# Reading a helical minibinder on a bacterial DUF3859 domain

## How the starting design sits

The target is a bacterial DUF3859 domain-containing protein, and the sequence shown may be only one domain of it. Structures and outcomes alike are computed, not measured: each effect comes from comparing how a structure prediction model scores the interfaces.

Target sequence: MAKKKPDVSMHSHGLYDGWDRESKDLPNLVKITTEIETALDVEFGYILRIRNARNSKITFRIEHPPFKGPGGGIAPPFVGELYVKTNDFRFFLGDTIWAPVEDKRGEWRLITWLDGEKVADKTLTMV

The binder is a helical minibinder of 78 residues.

Starting design: MSAKEEIRKIFEEDDNPDPNLALKKLYEMSKDMNLEETKDFYESVKEIKKEFGKKYPDLFKFELFKIEQRIEYLEKQQ

Predicted structure:
């Protein structure tokens, strides 16, 4: 059987809420938006649907406002990687606002690559 | 059910863990904790980081910092 080409689409973006302690792999979408009010415990990001790419490598980067990290300097961008788990995979990238709140205000640029090819590059503004 | 056990399972059962899933579970477990529970949670996350740190050297480094900041926040609320 011929292998299908990978397909990536943005399923949703914006404001999400947490899930309860019963296991879910994804947060629940509350509102599609690129502007989200900055408040404690607010969750934002996007969900990608990645098809026909089992075992492809996801890498990601979150460029964020210049808040402090451990050691007192400006925190570097958040980065990470994982391999696509299934041929119809949903991947959430984002964060949840933590204290102190005011230095999280601003632009958050969420970037995802699949096997080195950029497949998402979305900026959400925490207002 | 133990928060520590749930987080450990992510890394025991999967050689390809999704770091965002682990972070999401950490947040959901901790968001309703009081100060004492949050301090206990912080120690549990440190233990998991130590247990898996050879395989994942940067595991939870920033997340421990977030928990420290939450402890400071809760102390100011007392």

Two binder helices do most of the work. Helix 2 lies near the target's Trp19, Asp41 and Glu43, where the binder's Lys24 pairs with Glu43 and its Tyr27 hydrogen-bonds to Asp41. Helix 4 covers a greasier stretch: the binder's Phe62 sits among the target's Phe67, Pro70, Phe78 and Trp98, while its Lys66 forms a salt bridge with Asp95. In the loop before helix 2, the binder's Asp14 pairs with the target's Lys85. This design is the first baseline, and each round is judged against the best design so far.

## Helix 4 at Trp98, helix 2 at Trp19

Round 1 is in helix 4. p.Gln69Trp on the target: probable impairment, by prediction, so the baseline stays as it is. Gln69 starts with a hydrogen bond to the target's Trp98. Trp69 gives that up and instead packs against the target's Phe67, Lys68, Pro70 and Trp98. My inference is that the added aromatic bulk doesn't repay the lost polar contact.

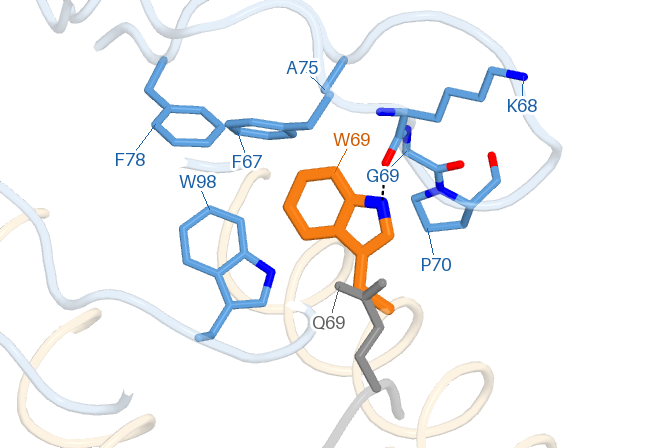
Close-up of p.Gln69Trp, with the old side chain in gray, the new one in orange, and target residues including Phe67, Lys68, Pro70 and Trp98 in blue. Each close-up shows one of several predicted models, with close polar atoms joined by dashes; a bond that most other predictions lack is treated as absent in the text.

Round 2 moves to helix 2. Annotation for the binder: p.Glu28Leu makes it bind the target better, as modelled, and the mutation is carried into the baseline. Glu28 packs against the target's Gly18 and Trp19, but its negative charge lies close to Glu43, which is also negative. Leu28 keeps the Trp19 contact without the charge. A nonpolar side chain probably suits this spot beside Trp19 better than an acidic one.

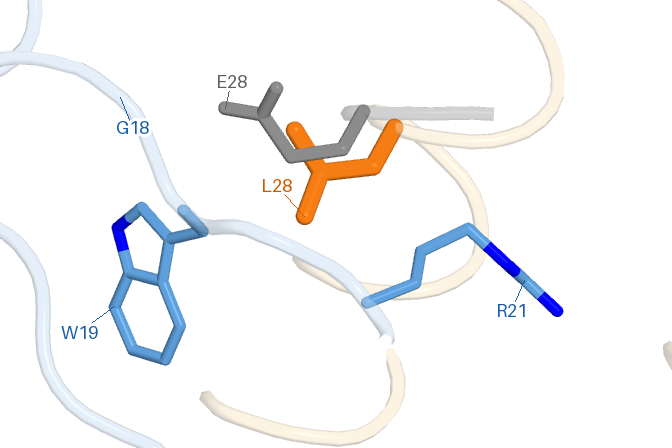
Close-up of p.Glu28Leu, with the target's Gly18, Trp19 and Arg21.

## Helix 4 around Phe78

Round 3 adds a single hydroxyl to a central aromatic ring. Here's my read on p.Phe62Tyr: probably a large loss in predicted affinity, so the baseline is unchanged. Phe62 packs on the target's Phe67, Gly69, Pro70, Ala75, Phe78 and Trp98. Tyr62 keeps only Phe78 from that group, while its side chain hydrogen-bonds to the backbone of Pro77 and Val79. The likely cost is the lost nonpolar packing, which the new hydrogen bonds don't seem to cover.

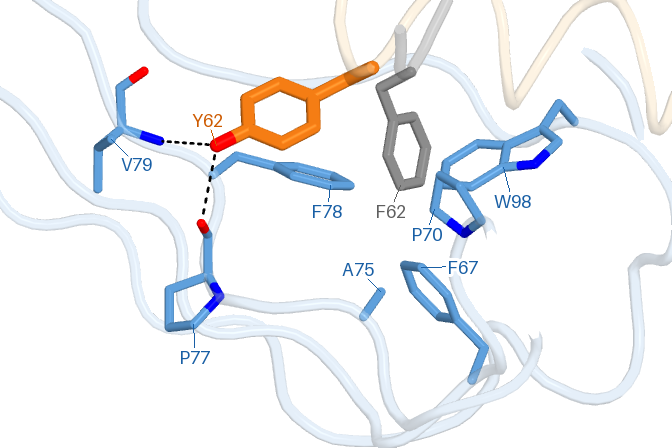
Close-up of p.Phe62Tyr, with target residues including Phe67, Pro70, Phe78 and Trp98.

Round 4 changes the next residue along. p.Glu63Val on the target: probable improvement, by prediction, and Val63 joins the baseline. Neither Glu63 nor Val63 makes a steady contact with the target in these models. Elsewhere, the side chain of the binder's Asn20 gains a hydrogen bond to the backbone of the target's Gly94, while Lys24 and Phe62 each lose a packing contact. The contacts don't really explain this gain.

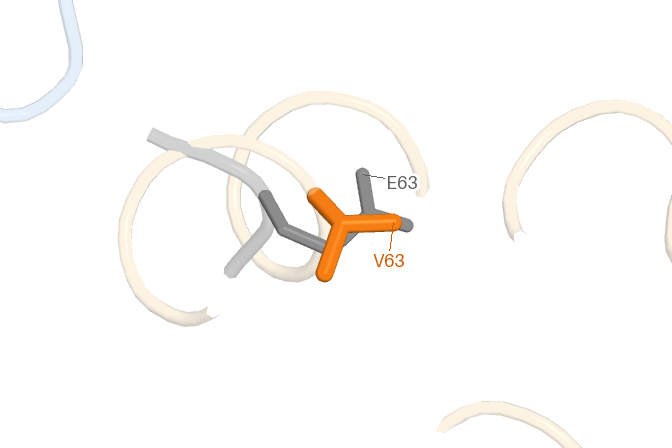
Close-up of p.Glu63Val, where no target residue is near enough to be drawn.

## The Asp41 side

Round 5 reverses a charge in helix 4. Annotation for the binder: p.Arg70Glu makes it bind the target much worse, as modelled, and it is not kept. In the current baseline, Arg70 forms a salt bridge with the target's Asp41. Glu70 loses it and has only slight contact with Ala99. The inference is simple: an acidic side chain cannot pair with an acidic partner.

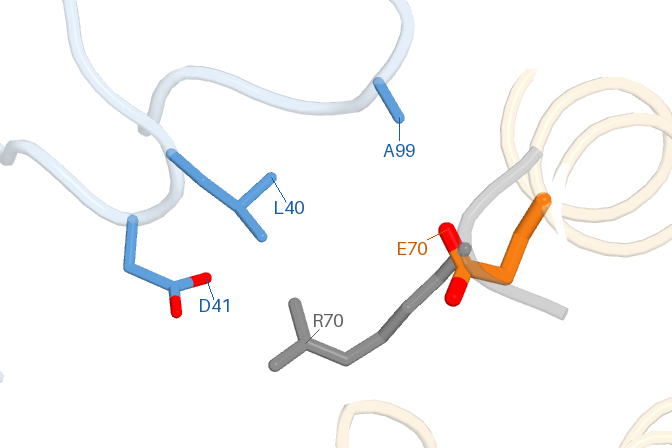
Close-up of p.Arg70Glu, with the target's Leu40, Asp41 and Ala99.

Round 6 returns to position 28, now a leucine. Here's my read on p.Leu28Gln: probably a large loss in predicted affinity, and Leu28 stays. Leu28 packs on the target's Trp19, Glu43 and Thr96, whereas Gln28 holds on to Trp19 alone. Gln is uncharged, so avoiding a negative charge near Glu43 isn't enough here. The nonpolar character of Leu probably matters too.

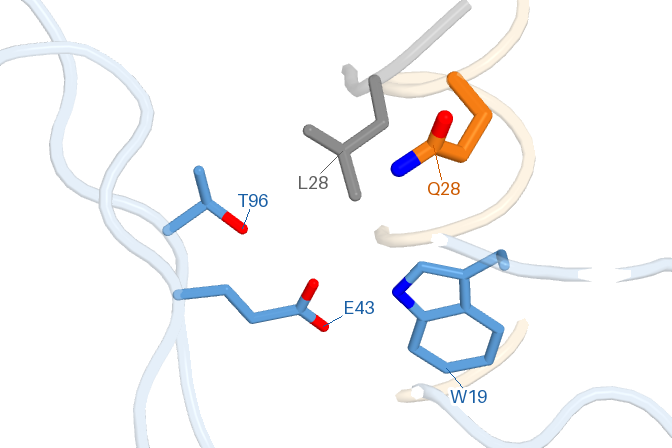
Close-up of p.Leu28Gln, with the target's Trp19, Glu43 and Thr96.

Round 7 swaps an aromatic residue of helix 2 for a charged one. p.Tyr27Arg on the target: probable impairment, by prediction, so Tyr27 remains. Tyr27 hydrogen-bonds to the target's Asp41 and packs on Thr96 and Trp98. Arg27 makes a salt bridge with Asp41 and still touches Thr96, but it loses Trp98. One reading is that the new charge pair doesn't make up for losing the aromatic ring.

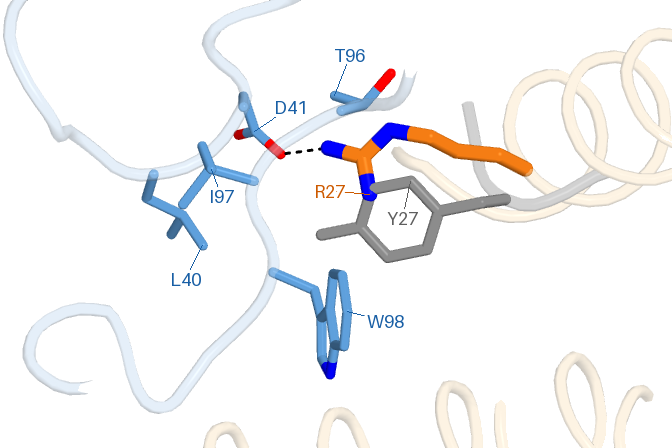
Close-up of p.Tyr27Arg, with target residues including Asp41, Thr96 and Trp98.

Round 8 changes both helices at once. Annotation for the binder: p.Leu28Phe/p.Arg70His makes it bind the target much worse, as modelled, and neither mutation is kept. Phe28 retains the target's Trp19 but not Glu43 or Thr96, and His70 has no steady target contact in place of the Asp41 salt bridge. Either loss could contribute, and this round alone cannot divide the blame.

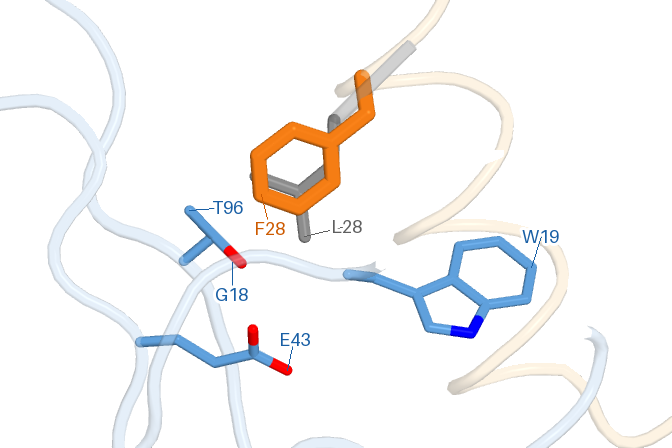
Close-up of p.Leu28Phe, with the target's Gly18, Trp19, Glu43 and Thr96.

## From Asp95 to Ala99

Round 9 is at a lysine in helix 4. Here's my read on p.Lys66His: probably a large loss in predicted affinity, so Lys66 stays. Lys66 forms a salt bridge with the target's Asp95 and packs on Trp98. His66 keeps Trp98 and adds Phe67, but the salt bridge is gone and the binder's pose shifts. Losing a dependable positive charge opposite Asp95 is the probable reason.

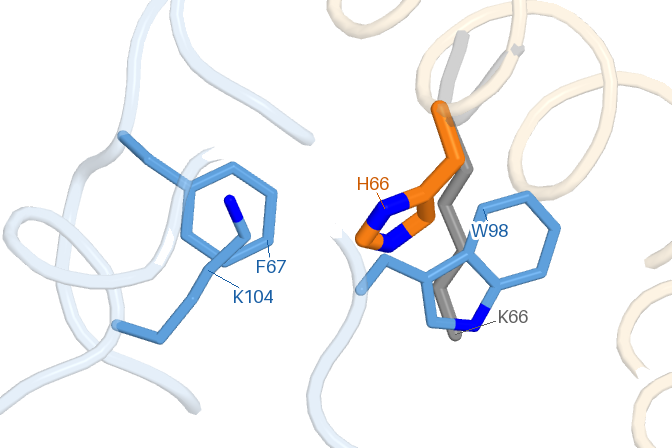
Close-up of p.Lys66His, with the old binder laid onto the new pose and the target's Phe67, Trp98 and Lys104.

Round 10 is near the far end of helix 4. p.Tyr73Arg on the target: probable and large impairment, by prediction, and the baseline holds. Tyr73 packs on the target's Leu40 and Ala99, while Arg73 reaches only Ala99. The salt bridge between the binder's Arg70 and the target's Asp41 disappears as well. An aromatic ring probably suits these nonpolar neighbors better than a charged chain.

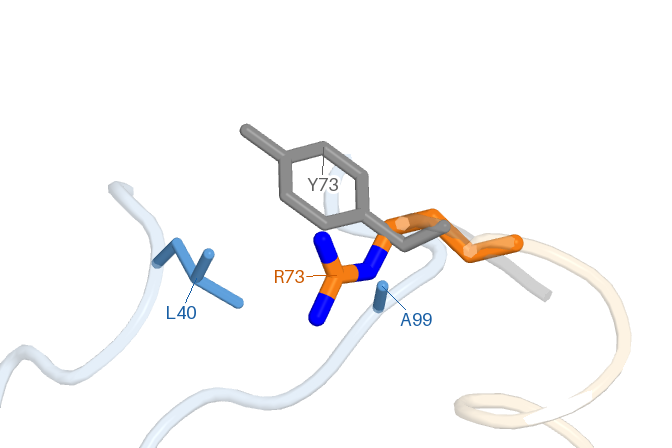
Close-up of p.Tyr73Arg, with the target's Leu40 and Ala99.

Round 11 takes one half of the earlier pair by itself. Annotation for the binder: p.Arg70His makes it bind the target worse, as modelled, so Arg70 is retained. His70 trades the salt bridge with the target's Asp41 for a slight contact with Ala99, again pointing to the value of a firm positive charge. The predicted loss is smaller than in the pair with p.Leu28Phe, which suggests that Phe28 does harm of its own.

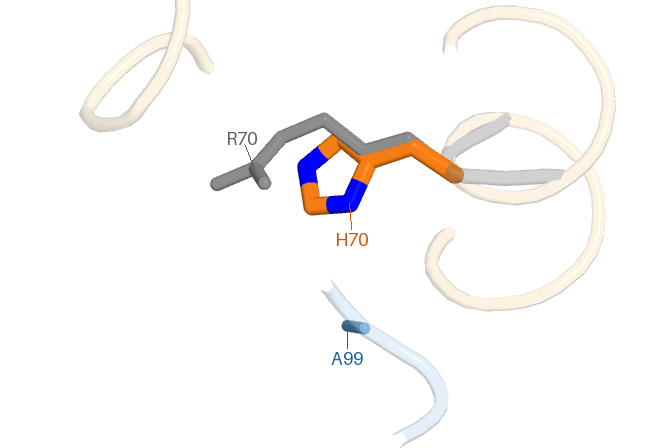
Close-up of p.Arg70His, with the old binder laid onto the new pose and the target's Ala99.

Round 12 combines two helix 4 positions. Here's my read on p.Lys66Arg/p.Arg70Gln: probably a loss in predicted affinity, and neither change is adopted. Arg66 keeps both the salt bridge with the target's Asp95 and the packing on Trp98. Gln70, being neutral, loses the salt bridge with Asp41. That loss is the more visible one, though the pair doesn't show how much each mutation contributes.

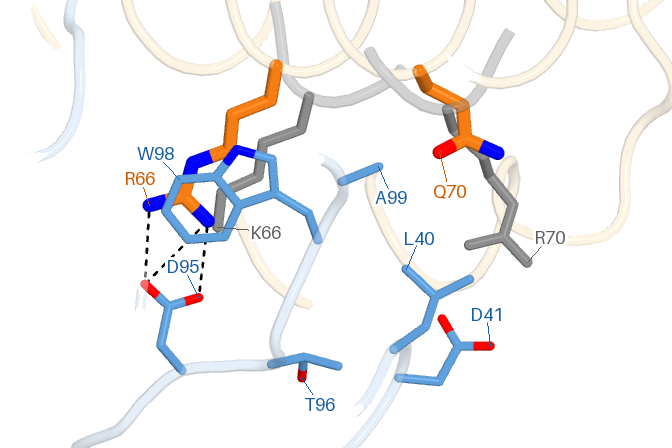
Close-up of p.Lys66Arg/p.Arg70Gln, with target residues including Asp41, Asp95, Trp98 and Ala99.

## Across both helices, from Asp103 to Phe92

Round 13 pairs a helix 2 change with one in helix 4. p.Met29Asp/p.Gln69Tyr on the target: probable and large impairment, by prediction, so both original residues stay. Met29 has no steady target contact, and Asp29 only grazes Arg21. Tyr69 swaps the packing on Trp98 for contacts with the target's Lys68 and Pro100 and a hydrogen bond to Asp103. The pose also shifts. With new contacts at position 69 and a poor result overall, the contact pattern gives no clean explanation.

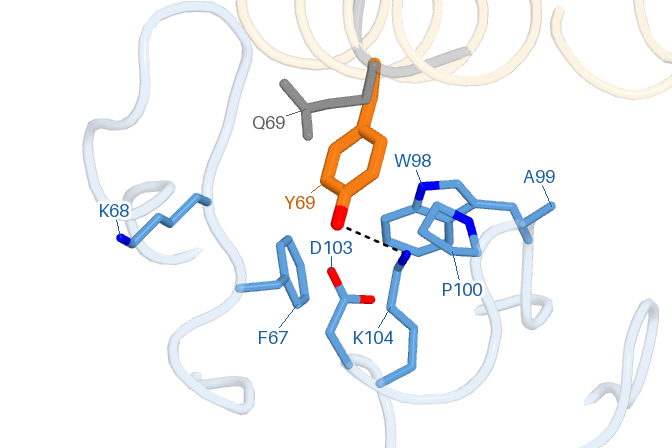
Close-up of p.Gln69Tyr, with the old binder laid onto the new pose and target residues including Lys68, Trp98, Pro100 and Asp103.

Round 14 isolates a mutation seen in round 12. Annotation for the binder: p.Lys66Arg makes it bind the target worse, as modelled, and Lys66 stays. Arg66 makes the same listed contacts as Lys66, a salt bridge with the target's Asp95 and packing on Trp98. Charge is preserved, so charge can't be the explanation, and the small shifts elsewhere don't settle the matter.

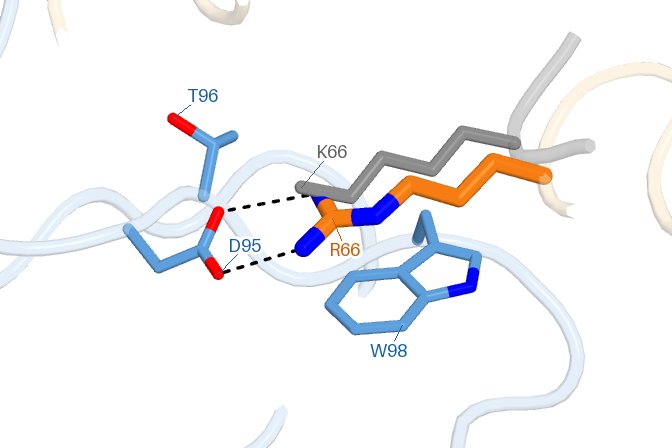
Close-up of p.Lys66Arg, with the target's Asp95, Thr96 and Trp98.

Round 15 joins helix 2 and helix 4. Here's my read on p.Asn20Ala/p.Phe62Tyr: probably a gain in predicted affinity, and both mutations enter the baseline. Asn20 gives up its side-chain hydrogen bond to the backbone of the target's Gly94, and the smaller Ala20 packs on Phe92 and Leu93. The pose shifts, and Tyr62 now packs on the target's His64, Phe67, Pro76 and Phe78 while hydrogen-bonding to Asp95. Unlike the Tyr62 of round 3, this one combines broad packing with a polar partner, which may be why it is tolerated. The gain belongs to the pair; p.Asn20Ala is never seen alone.

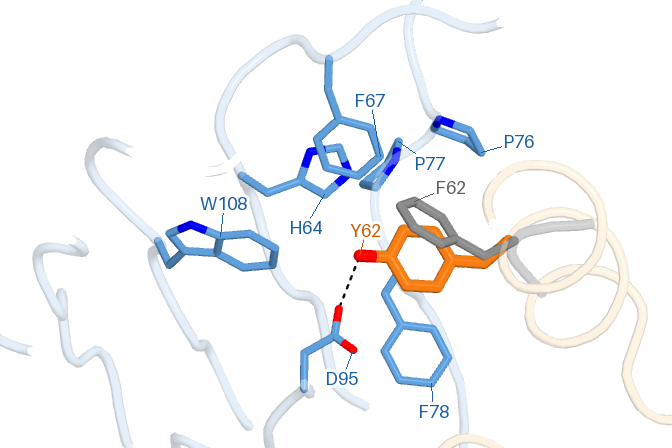
Close-up of p.Phe62Tyr, with the old binder laid onto the new pose and target residues including His64, Phe67, Phe78 and Asp95.

## The charges at Glu43 and Asp95

Round 16 turns to the helix 2 lysine. p.Lys24Tyr on the target: probable wash, by prediction, so the baseline is left alone. Lys24 forms a salt bridge with the target's Glu43 and packs on Gly18. Tyr24 loses the charge pair but packs on Trp19, Pro27 and Glu43. Aromatic packing may roughly offset the missing salt bridge.

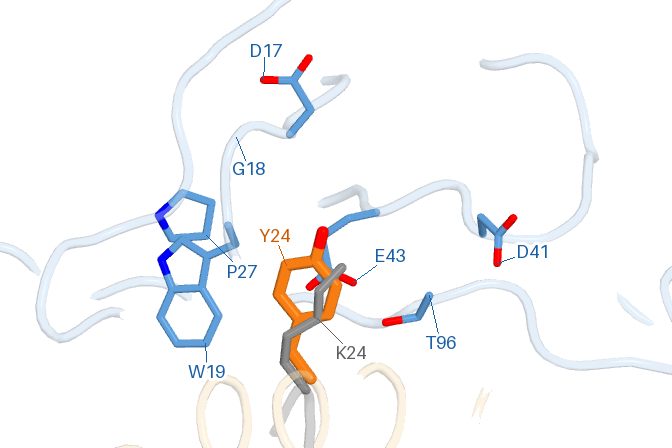
Close-up of p.Lys24Tyr, with target residues including Gly18, Trp19, Pro27 and Glu43.

Round 17 removes the charge at position 66. Annotation for the binder: p.Lys66Leu makes it bind the target much worse, as modelled, and it is rejected. Leu66 still packs on the target's Trp98 but cannot pair with Asp95. The pose shifts, and the distant salt bridge between the binder's Asp14 and the target's Lys85 is lost too. Nonpolar contact alone seems a poor substitute for a charge here.

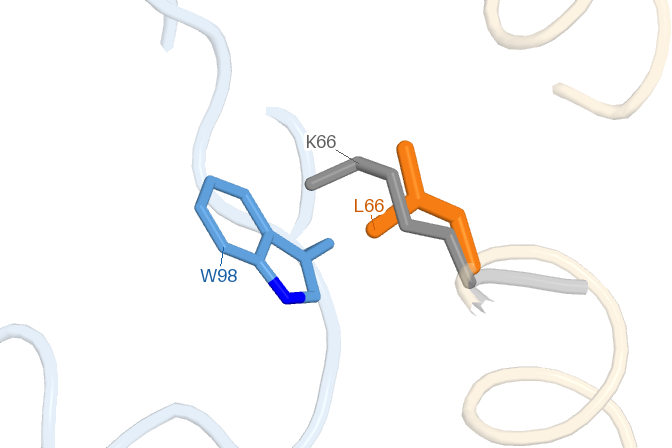
Close-up of p.Lys66Leu, with the old binder laid onto the new pose and the target's Trp98.

Round 18 repeats an earlier mutation on the newer baseline. Here's my read on p.Lys66Arg: probably a large loss in predicted affinity, so Lys66 stays. As before, Arg66 keeps both the salt bridge with the target's Asp95 and the packing on Trp98. Some contacts from the binder's Asp18 and Pro19 drop away, but nothing at position 66 itself accounts for the result.

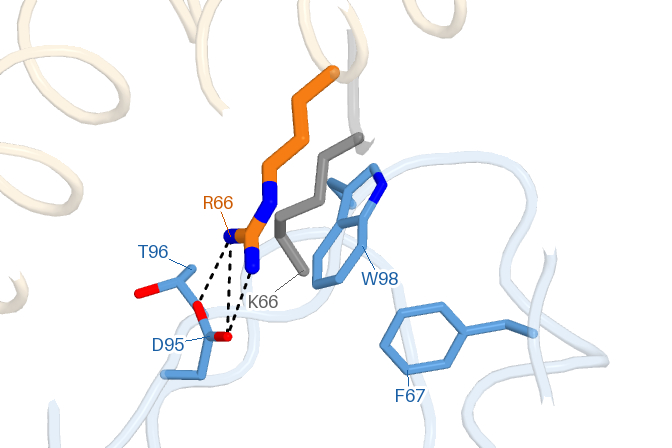
Close-up of p.Lys66Arg, with target residues including Phe67, Asp95 and Trp98.

## What this target wants from a binder

The best design is the baseline set in round 15. It carries p.Asn20Ala, p.Glu28Leu, p.Phe62Tyr and p.Glu63Val, and is predicted to bind far better than the start, with a confidently modelled interface.

Final design: MSAKEEIRKIFEEDDNPDPALALKKLYLMSKDMNLEETKDFYESVKEIKKEFGKKYPDLFKYVLFKIEQRIEYLEKQQ

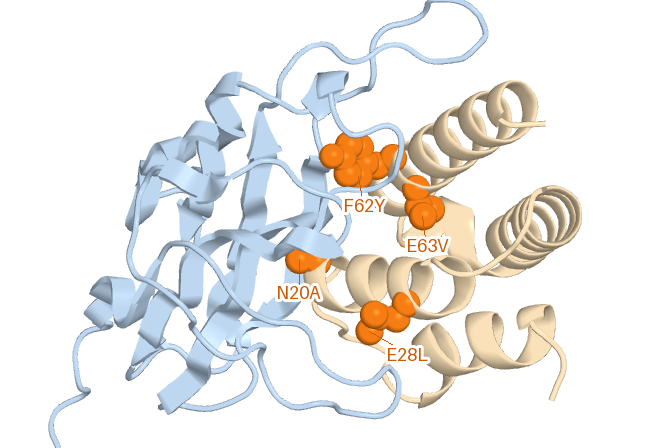
The whole final complex, with the target in pale blue, the binder in pale orange, and the side chains that differ from the start as orange spheres.

On helix 4, the predictions favor lysine at position 66, facing the target's Asp95 and Trp98. His and Leu lose the salt bridge and fare much worse; Arg keeps it and still falls short, so positive charge looks necessary but not sufficient. Position 70 favors arginine over Glu or His, and probably over Gln, which was seen only alongside another change. Its partner varies, however: in the final model Arg70 packs on Trp98 and no longer pairs with Asp41. Tyr73 is best left aromatic, against the target's Ala99 and Pro100. Gln69 is best kept, since Trp is predicted to weaken binding and Tyr does poorly in a pair that leaves its own share unclear.

Position 62 wants an aromatic ring, but which one depends on its surroundings. Tyr does badly in the early design and is accepted later, alongside Ala20 and after Val63 is in place. Val63 itself is favored for reasons its first model doesn't show, though in the final one it packs on Trp98.

On helix 2, position 28 wants a medium-sized nonpolar side chain beside the target's Trp19. Leu is preferred to acidic Glu and polar Gln, and probably to the larger Phe. Tyr27 suits Asp41, Thr96 and Trp98 better than Arg does. Position 24 is more forgiving: Lys paired with Glu43 and Tyr packed against Trp19 come out about even.

Overall, the predictions favor positive charge where the target shows Asp95 and Asp41, and aromatic or nonpolar side chains around Trp19, Phe78 and Trp98. They warn against acidic groups near Asp41 and Glu43, and against assuming that more packing, or a like-for-like charge, is bound to help.